A glutamate sits on a helix in the middle of this binding site, and three consecutive residues of the starting binder reach it with hydrogen bonds. It belongs to our target, a WHG domain-containing protein from Actinomycetes, and the binder is a nanobody. Every structure and every effect on binding here is computed, and none is measured.

The target: MDATYATPGTPYERILKAAEAYVRFAAERPHQFRLLADPPNEPGALPGVADLVERHNDKLAAAINDGIADGTINPHLDPTTTATVLWAAMNGVLALHWRADRLRTDDTQVRGFVAAMTELVSAGLRRR

The starting nanobody: EVQLVESGGGLVQAGGSLRLSCVASGITLSFLYTAWYRQPPGNERDWVATIIATKTYYADSVKGRFTVSRDNAKNTLYLQMNSLEPEDTATYYCWDLFADIWGQGTLVTVSS

Modelled complex:
Amino acid sequence: MDATYATPGTPYERILKAAEAYVRFAAERPHQFRLLADPPNEPGALPGVADLVERHNDKLAAAINDGIADGTINPHLDPTTTATVLWAAMNGVLALHWRADRLRTDDTQVRGFVAAMTELVSAGLRRR
Amino acid sequence: EVQLVESGGGLVQAGGSLRLSCVASGITLSFLYTAWYRQPPGNERDWVATIIATKTYYADSVKGRFTVSRDNAKNTLYLQMNSLEPEDTATYYCWDLFADIWGQGTLVTVSS
Repeated sequence: MDATYATPGTPYERILKAAEAYVRFAAERPHQFRLLADPPNEPGALPGVADLVERHNDKLAAAINDGIADGTINPHLDPTTTATVLWAAMNGVLALHWRADRLRTDDTQVRGFVAAMTELVSAGLRRR
Repeated sequence: EVQLVESGGGLVQAGGSLRLSCVASGITLSFLYTAWYRQPPGNERDWVATIIATKTYYADSVKGRFTVSRDNAKNTLYLQMNSLEPEDTATYYCWDLFADIWGQGTLVTVSS
């Protein structure tokens, strides 16, 4: 268990690195993140946004698939579905920072929620 | 410029304690994955301890004696080393998932 998390280059490490890169993107490029997370209702208004999301989710799905192949991730998970769920959940957590009401979170709270989500995801990905 | 700077090493008697620090500049330390490694003289780099999110993990050889922690306000990773043994003699390095770089290290020498 502990050795799996300690080895650089593991599928789980790739998932964590992708998640952190996305969090830093949201913090460093907040206007781009908001368009990505809540795009205009017009079809085709932001075609580059879809490409960015697809590439991000492909990296997540590939890491999940590799973890299934090496026995560290639950083989009953569908890699594509799981990647989409993880991406959608991250968007929900990050978007709390831009709410206009009392539910708005500050940077410290957002990091705490991302850390908590990481722990939940780790438990859900683990092979039983 | 992105840098990780380890400090706090030195000569200590067996059974003693040291606290190592790793300060990051030019980048915020990963809040999801940071680690300590060590390289004993003439040997390969070995894993020591890792923080993943809020959980800590330790190599069996240091479990119960070493504690890793992080201070986000100071952008600093710590390694508290207690009950030091001569086998702990090494250059200690911090590593950060996001920066993917090593510092210059800090030497710890444990004499018997």

Numbering runs sequentially along each chain, with no antibody scheme. The glutamate is the target's Glu20, and its partners are Ser30, Phe31 and Leu32 in the binder's CDR1. CDR2 lies near the target's Tyr5, Ala115 and Glu119, while CDR3 rests along the helix from Glu13 to Arg24. We compare each mutant with the working design, the best one so far.

## Y57D

We build Y57D from the starting nanobody, and it is predicted to be the stronger binder. Tyr57, in CDR2, packs against the target's Tyr5, whereas the aspartate only grazes the target's Asp2. Trading ring packing for a nearby like charge hardly explains a gain, so the reason stays open. Y57D becomes the working design.

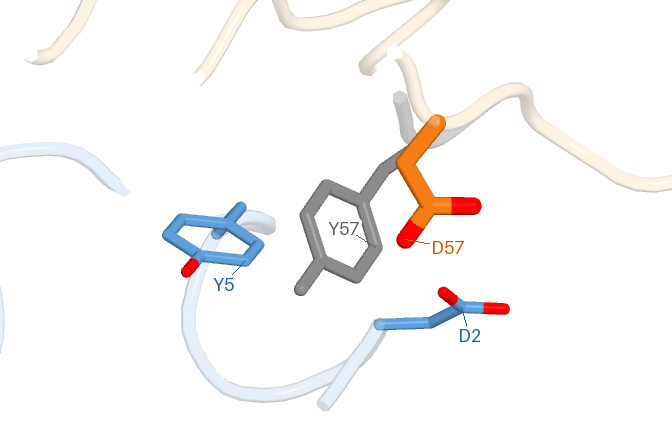
Y57D beside the target's Asp2 and Tyr5, with the old side chain in gray, the new one in orange and target residues in blue. In every panel, a dashed line is a polar contact in that particular model; the text follows the consensus of the predictions, so the two can differ.

## L32V

On this prediction, L32V would make binding much weaker. The binder's Leu32 packs against the target's Leu16, Glu20, Val114 and Thr118, and its backbone hydrogen-bonds to Glu20. With valine, the model cannot place the binder reliably. Valine is shorter and branches closer to the backbone, so it may fail to fill this largely nonpolar space. We keep leucine.

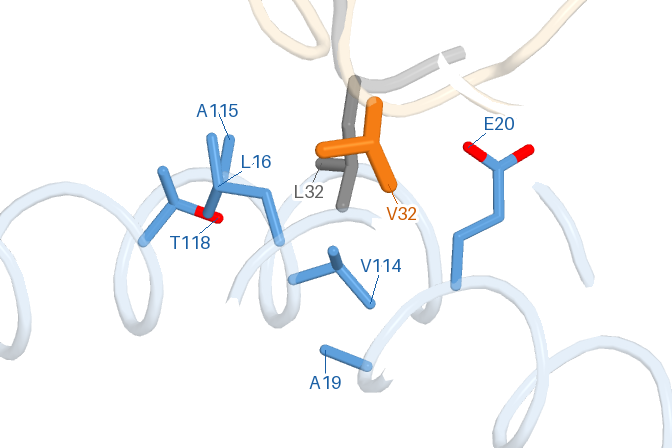
L32V among the target's Leu16, Glu20, Val114 and Thr118.

## T28S

Upon T28S, the complex is expected to form far less readily. Thr28, in CDR1, makes a backbone hydrogen bond to the target's Arg24, and the mutant has no dependable pose. Serine has the same backbone, so that contact does not explain the loss. Perhaps threonine's methyl group helps shape the loop. Thr28 stays.

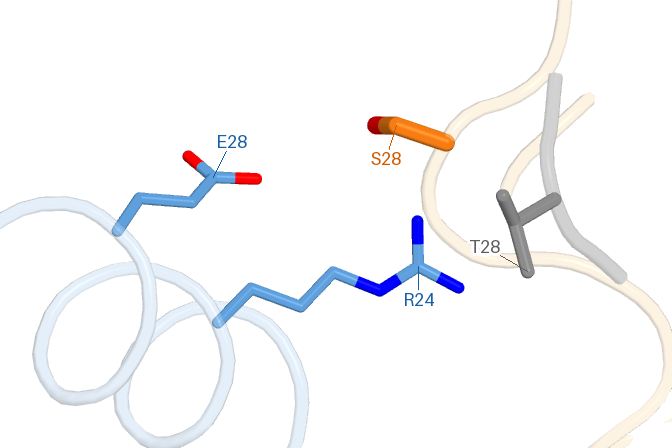
T28S, laid onto the earlier design's pose, near the target's Arg24 and Glu28.

## F31V/Y58L

As far as predicted binding goes, F31V/Y58L is highly detrimental. The binder's Phe31 spreads across the target's Glu20, Val23, Arg111 and Val114 and makes a backbone hydrogen bond to Glu20. Tyr58, in CDR2, has no lasting contact with the target. The mutant's placement is uncertain. Losing the broad phenyl ring is the natural suspect, but we cannot separate the two mutations, and we drop both.

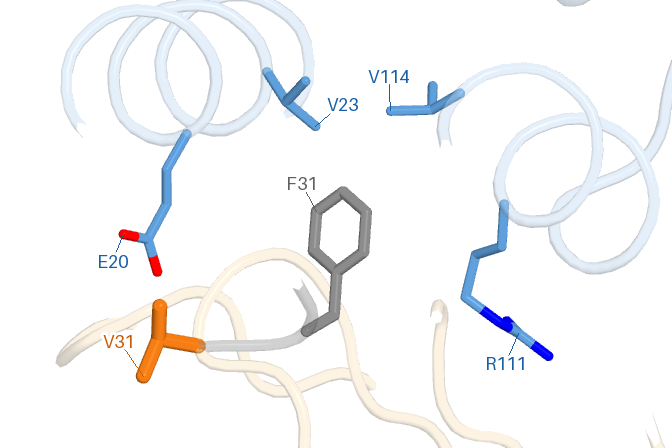
F31V against the target's Glu20, Val23, Arg111 and Val114.

## Y33D

With Y33D introduced, the computed affinity falls sharply. Tyr33, in CDR1, packs on the target's Tyr5, Glu13 and Leu16 and hydrogen-bonds to Glu13. No trustworthy pose emerges with aspartate. It would put a negative charge beside Glu13 while removing nonpolar surface, which plausibly accounts for the loss. The working design is unchanged.

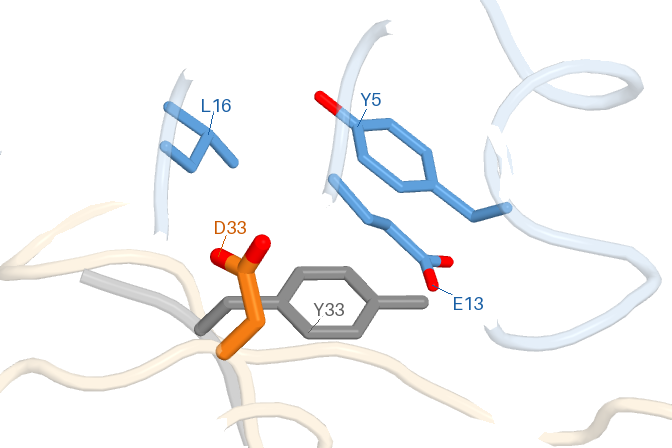
Y33D, laid onto the earlier design's pose, with the target's Tyr5, Glu13 and Leu16.

## S30R/L97H

Carrying S30R/L97H, the binder is predicted to bind the target far less readily. Its Ser30 hydrogen-bonds to the target's Glu20, and its Leu97, in CDR3, lies on Glu13, Leu16 and Lys17. The model finds no convincing arrangement for the mutant. Arginine may be too bulky for the serine's place despite its complementary charge, or histidine too polar for the leucine's. Neither is retained.

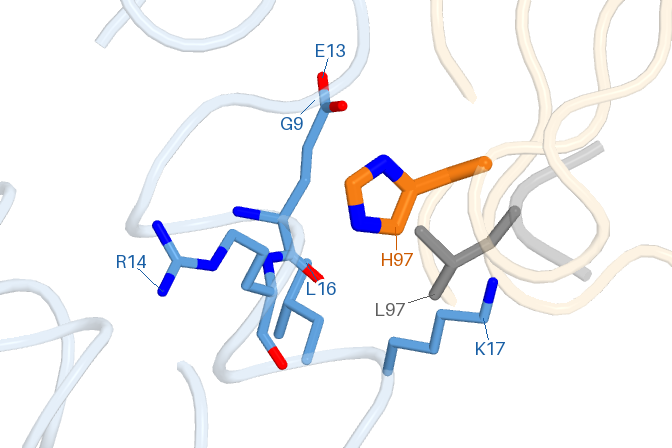
L97H, laid onto the earlier design's pose, near the target's Glu13, Leu16 and Lys17.

## Y33L

The Y33L mutant, built from the working design, is the stronger binder in the model. Leucine keeps the packing on the target's Glu13 but gives up the tyrosine's hydrogen bond and its contacts with Tyr5 and Leu16. The binder's Ala53 also stops packing on the target's Ala115. These losses do not explain the gain, but set beside Y33D they suggest that position 33 favors nonpolar bulk and needs neither ring nor hydroxyl. We carry Y33L forward.

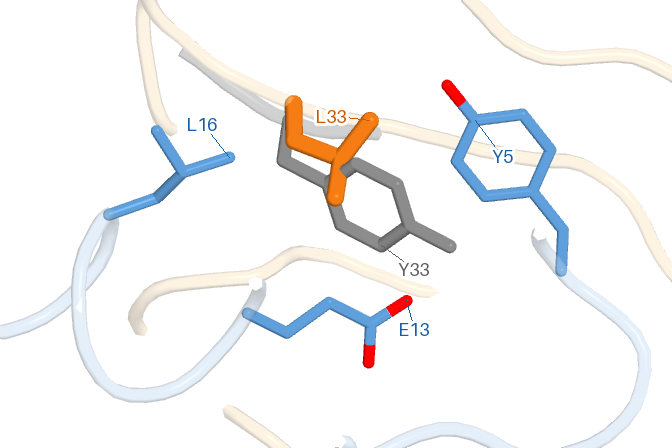
Y33L with the target's Tyr5, Glu13 and Leu16.

## F31Y/L33V

F31Y/L33V would, on this prediction, weaken binding greatly. The binder's Phe31 sits against the target's Glu20, Val23, Arg111 and Val114, and its Leu33 against Glu13, while the mutant cannot be positioned with confidence. An added hydroxyl might crowd the first site, or valine might fall short at the second. We cannot tell which, and both residues stay as they are.

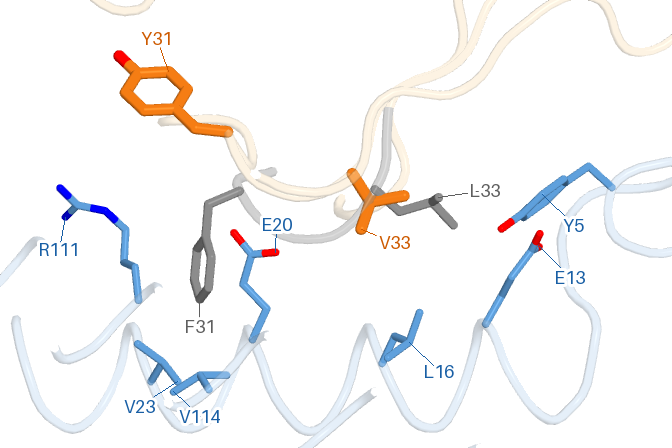
F31Y/L33V, laid onto the earlier design's pose, with target residues including Glu13, Glu20, Val23 and Val114.

## L29Q/Y58F

Upon L29Q/Y58F, the modelled complex forms far less readily. Leu29, in CDR1, only brushes the target's Glu20 and Arg24, and the binder's Tyr58 makes no persistent contact, yet the mutant lacks a reliable pose. The contacts say little here. One or both residues may support the nanobody's own loop structure. We discard the pair.

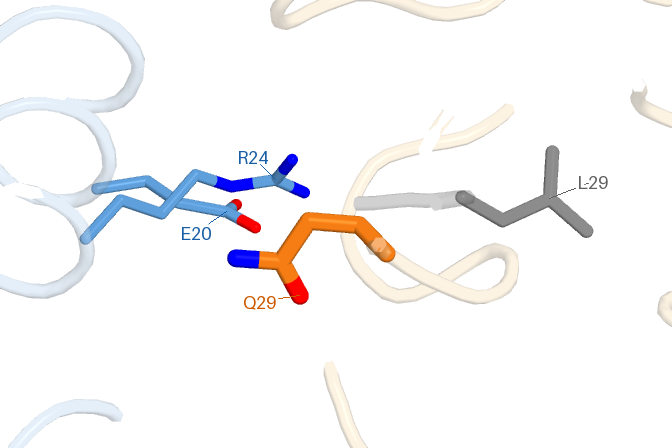
L29Q, laid onto the earlier design's pose, near the target's Glu20 and Arg24.

## T50K

For predicted binding, T50K is essentially neutral. Thr50, in CDR2, lightly touches the target's Tyr5, and lysine finds no steady partner. Elsewhere, the binder's Ala53 regains its packing on the target's Ala115. Little contact is at stake, which may be why a long, charged side chain is tolerated. We stay with threonine.

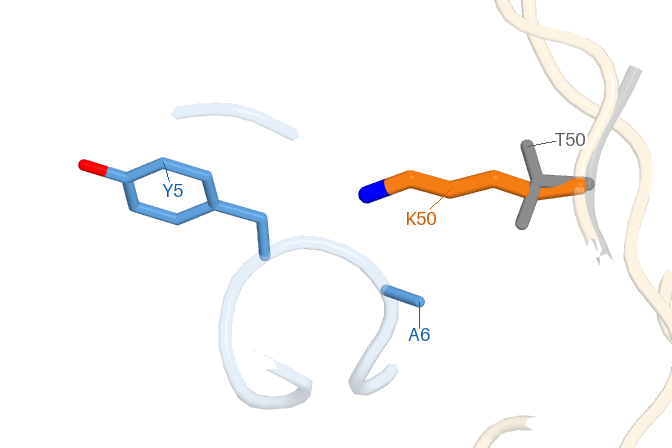
T50K near the target's Tyr5 and Ala6.

## I27V/T50D

With I27V/T50D introduced, predicted affinity drops steeply. At position 27, in CDR1, isoleucine and valine both just skim the target's Arg24. Position 50 swaps a faint contact with the target's Tyr5 for faint ones with Met1 and Ala6. The binder's Asp100 also ends up near the target's Glu13. That repulsion may contribute, but we cannot assign it to either mutation. The mutant is set aside.

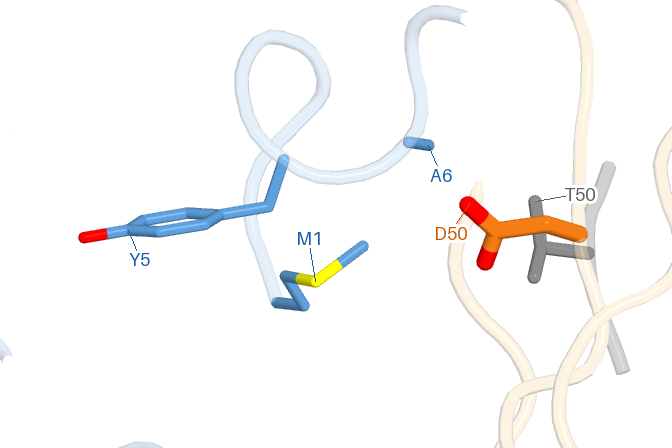
T50D near the target's Met1, Tyr5 and Ala6.

## F98N

Given F98N, the binder is expected to bind the target less readily. Phe98, in CDR3, packs on the target's Ala21 and Arg24, and asparagine replaces this with a hydrogen bond to Glu20. The binder's Thr28 loses its backbone bond to Arg24 and its Asp100 approaches the target's Glu13, although Ala53 recovers contact with Ala115. The new hydrogen bond apparently cannot repay the loss of an aromatic face against the helix. Phe98 remains.

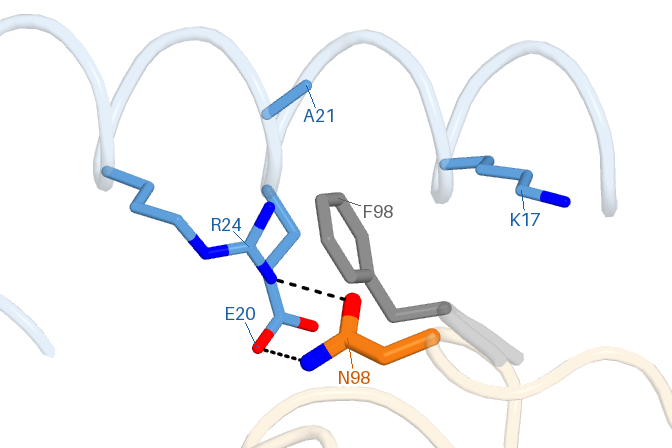
F98N with the target's Lys17, Glu20, Ala21 and Arg24.

## D57V

We make D57V from the working design, and it is predicted to be neither stronger nor weaker. The binder's Asp57 by now has no stable contact, while valine packs on the target's Asp2. The binder's Trp47, Ile52 and Ala53 gain packing on the target's Ala6, Tyr5 and Ala115, respectively, and its Trp102 loses Pro8. With two such different side chains faring alike, position 57 seems not to need a charge. We keep aspartate.

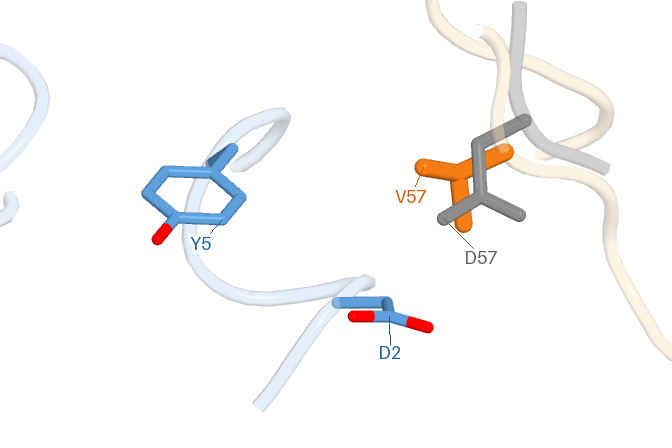
D57V beside the target's Asp2 and Tyr5.

## A53Y/D100E

On this prediction, A53Y/D100E would make binding stronger. Ala53, in CDR2, scarcely reaches the target's Ala115. Tyrosine covers Arg111, Gly112 and Ala115 and hydrogen-bonds to the backbone of Gly112. Glycine and alanine leave a shallow stretch on a helix, which should suit a flat ring. In CDR3, Glu100 preserves the salt bridge that Asp100 makes with the target's Lys17. The new contacts are the tyrosine's, but neither mutation is tested alone, so the credit goes to the pair. Both join the working design.

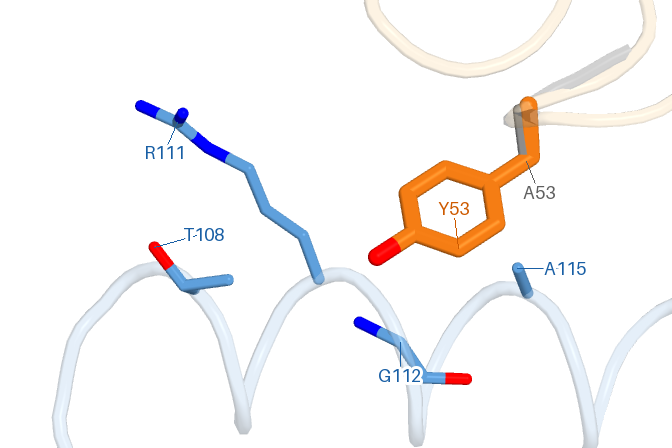
A53Y against the target's Thr108, Arg111, Gly112 and Ala115.

## I27V/T34N

Upon I27V/T34N, the complex is predicted to form more readily. Neither CDR1 residue has a steady target contact beforehand. Afterwards Val27 grazes the target's Arg24, and Asn34 still has none. The larger changes lie elsewhere: the binder's Tyr37 hydrogen-bonds to the backbone of the target's Tyr5, and its Trp47 and Thr50 pack on that residue. Meanwhile, its Leu32 loses both bond and packing with Glu20, and its Tyr53 loses the bond to Gly112.

The gain may come from a shift in how the nanobody sits, and we adopt both mutations. Tolerating Val27 here also casts suspicion on T50D in the earlier pair, though the background differs.

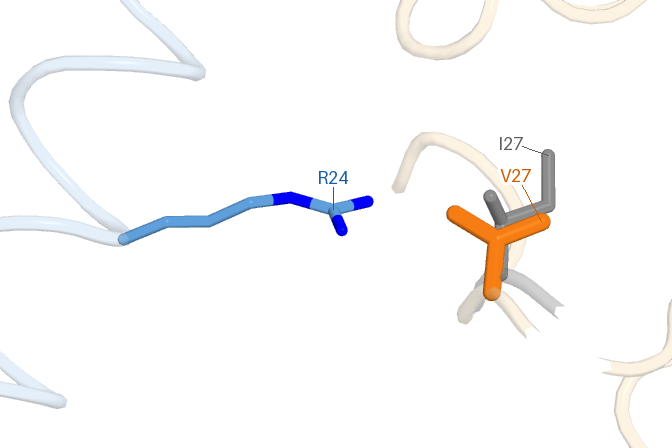
I27V near the target's Arg24.

## L97R/E100Q

As for binding the target, L97R/E100Q is computed to be very detrimental. The binder's Leu97 packs on the target's Glu13, Leu16 and Lys17, and its Glu100 both leans on Lys17 and forms a salt bridge with it. The mutant's pose is unresolved. Together the mutations would bring a positive charge near Lys17 and remove its negative partner, a plausible cause of the loss. We take neither.

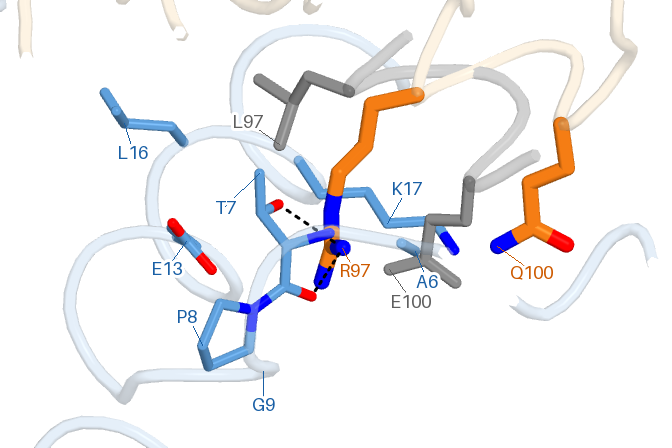
L97R/E100Q with target residues including Glu13, Leu16 and Lys17.

## L32K

With L32K introduced, the modelled affinity falls a long way. The binder's Leu32 now rests on the target's Leu16 and Ala115, and lysine yields no credible pose. Burying a charge between nonpolar residues is probably costly, even with Glu20 nearby. Recalling L32V, we infer that both shape and nonpolar character matter here. Leucine stays.

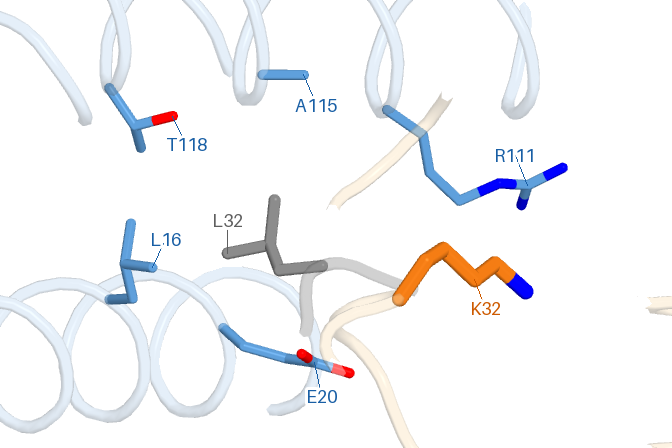
L32K, laid onto the earlier design's pose, among the target's Leu16, Glu20, Ala115 and Thr118.

## The design and its target

The best design overall carries I27V/Y33L/T34N/A53Y/Y57D/D100E. It is predicted to bind far more strongly than the starting nanobody, and its interface is modelled with confidence.

Its sequence: EVQLVESGGGLVQAGGSLRLSCVASGVTLSFLLNAWYRQPPGNERDWVATIIYTKTDYADSVKGRFTVSRDNAKNTLYLQMNSLEPEDTATYYCWDLFAEIWGQGTLVTVSS

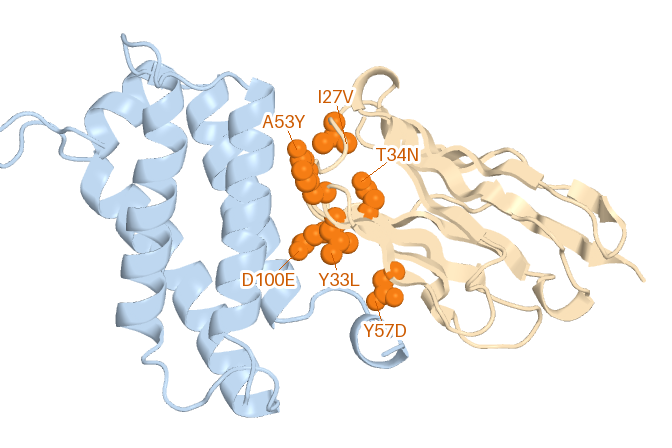
The whole final complex, with the target in pale blue, the binder in pale orange and side chains that differ from the start as orange spheres.

So what does this target want? The predictions favor a CDR1 that hydrogen-bonds to the target's Glu20 through Ser30 and the Phe31 backbone, and to Arg24 through the backbone of Thr28 and Leu29. They favor nonpolar side chains against the helices: the binder's Phe31 on Val23 and Val114, Leu32 on Leu16 and Ala115, Leu33 on Glu13, Leu97 along Glu13 to Lys17, and Phe98 on Ala21 and Arg24. The evidence is most direct for positions 28, 32, 33 and 98, which are mutated singly.

Around that core, the favored design lays Tyr53 over the target's Gly112 and Ala115, and pairs Glu100 with the target's Lys17 and Lys55 with its Glu119. Its Tyr37, Trp47, Trp95 and Trp102 gather around the target's Tyr5 and Pro8. Binder positions 50 and 57 allow some variety, though aspartate at 50 is suspect. The predictions argue against lysine or valine at 32, aspartate at 33, serine at 28, and trading the ring at 98 for a small polar side chain.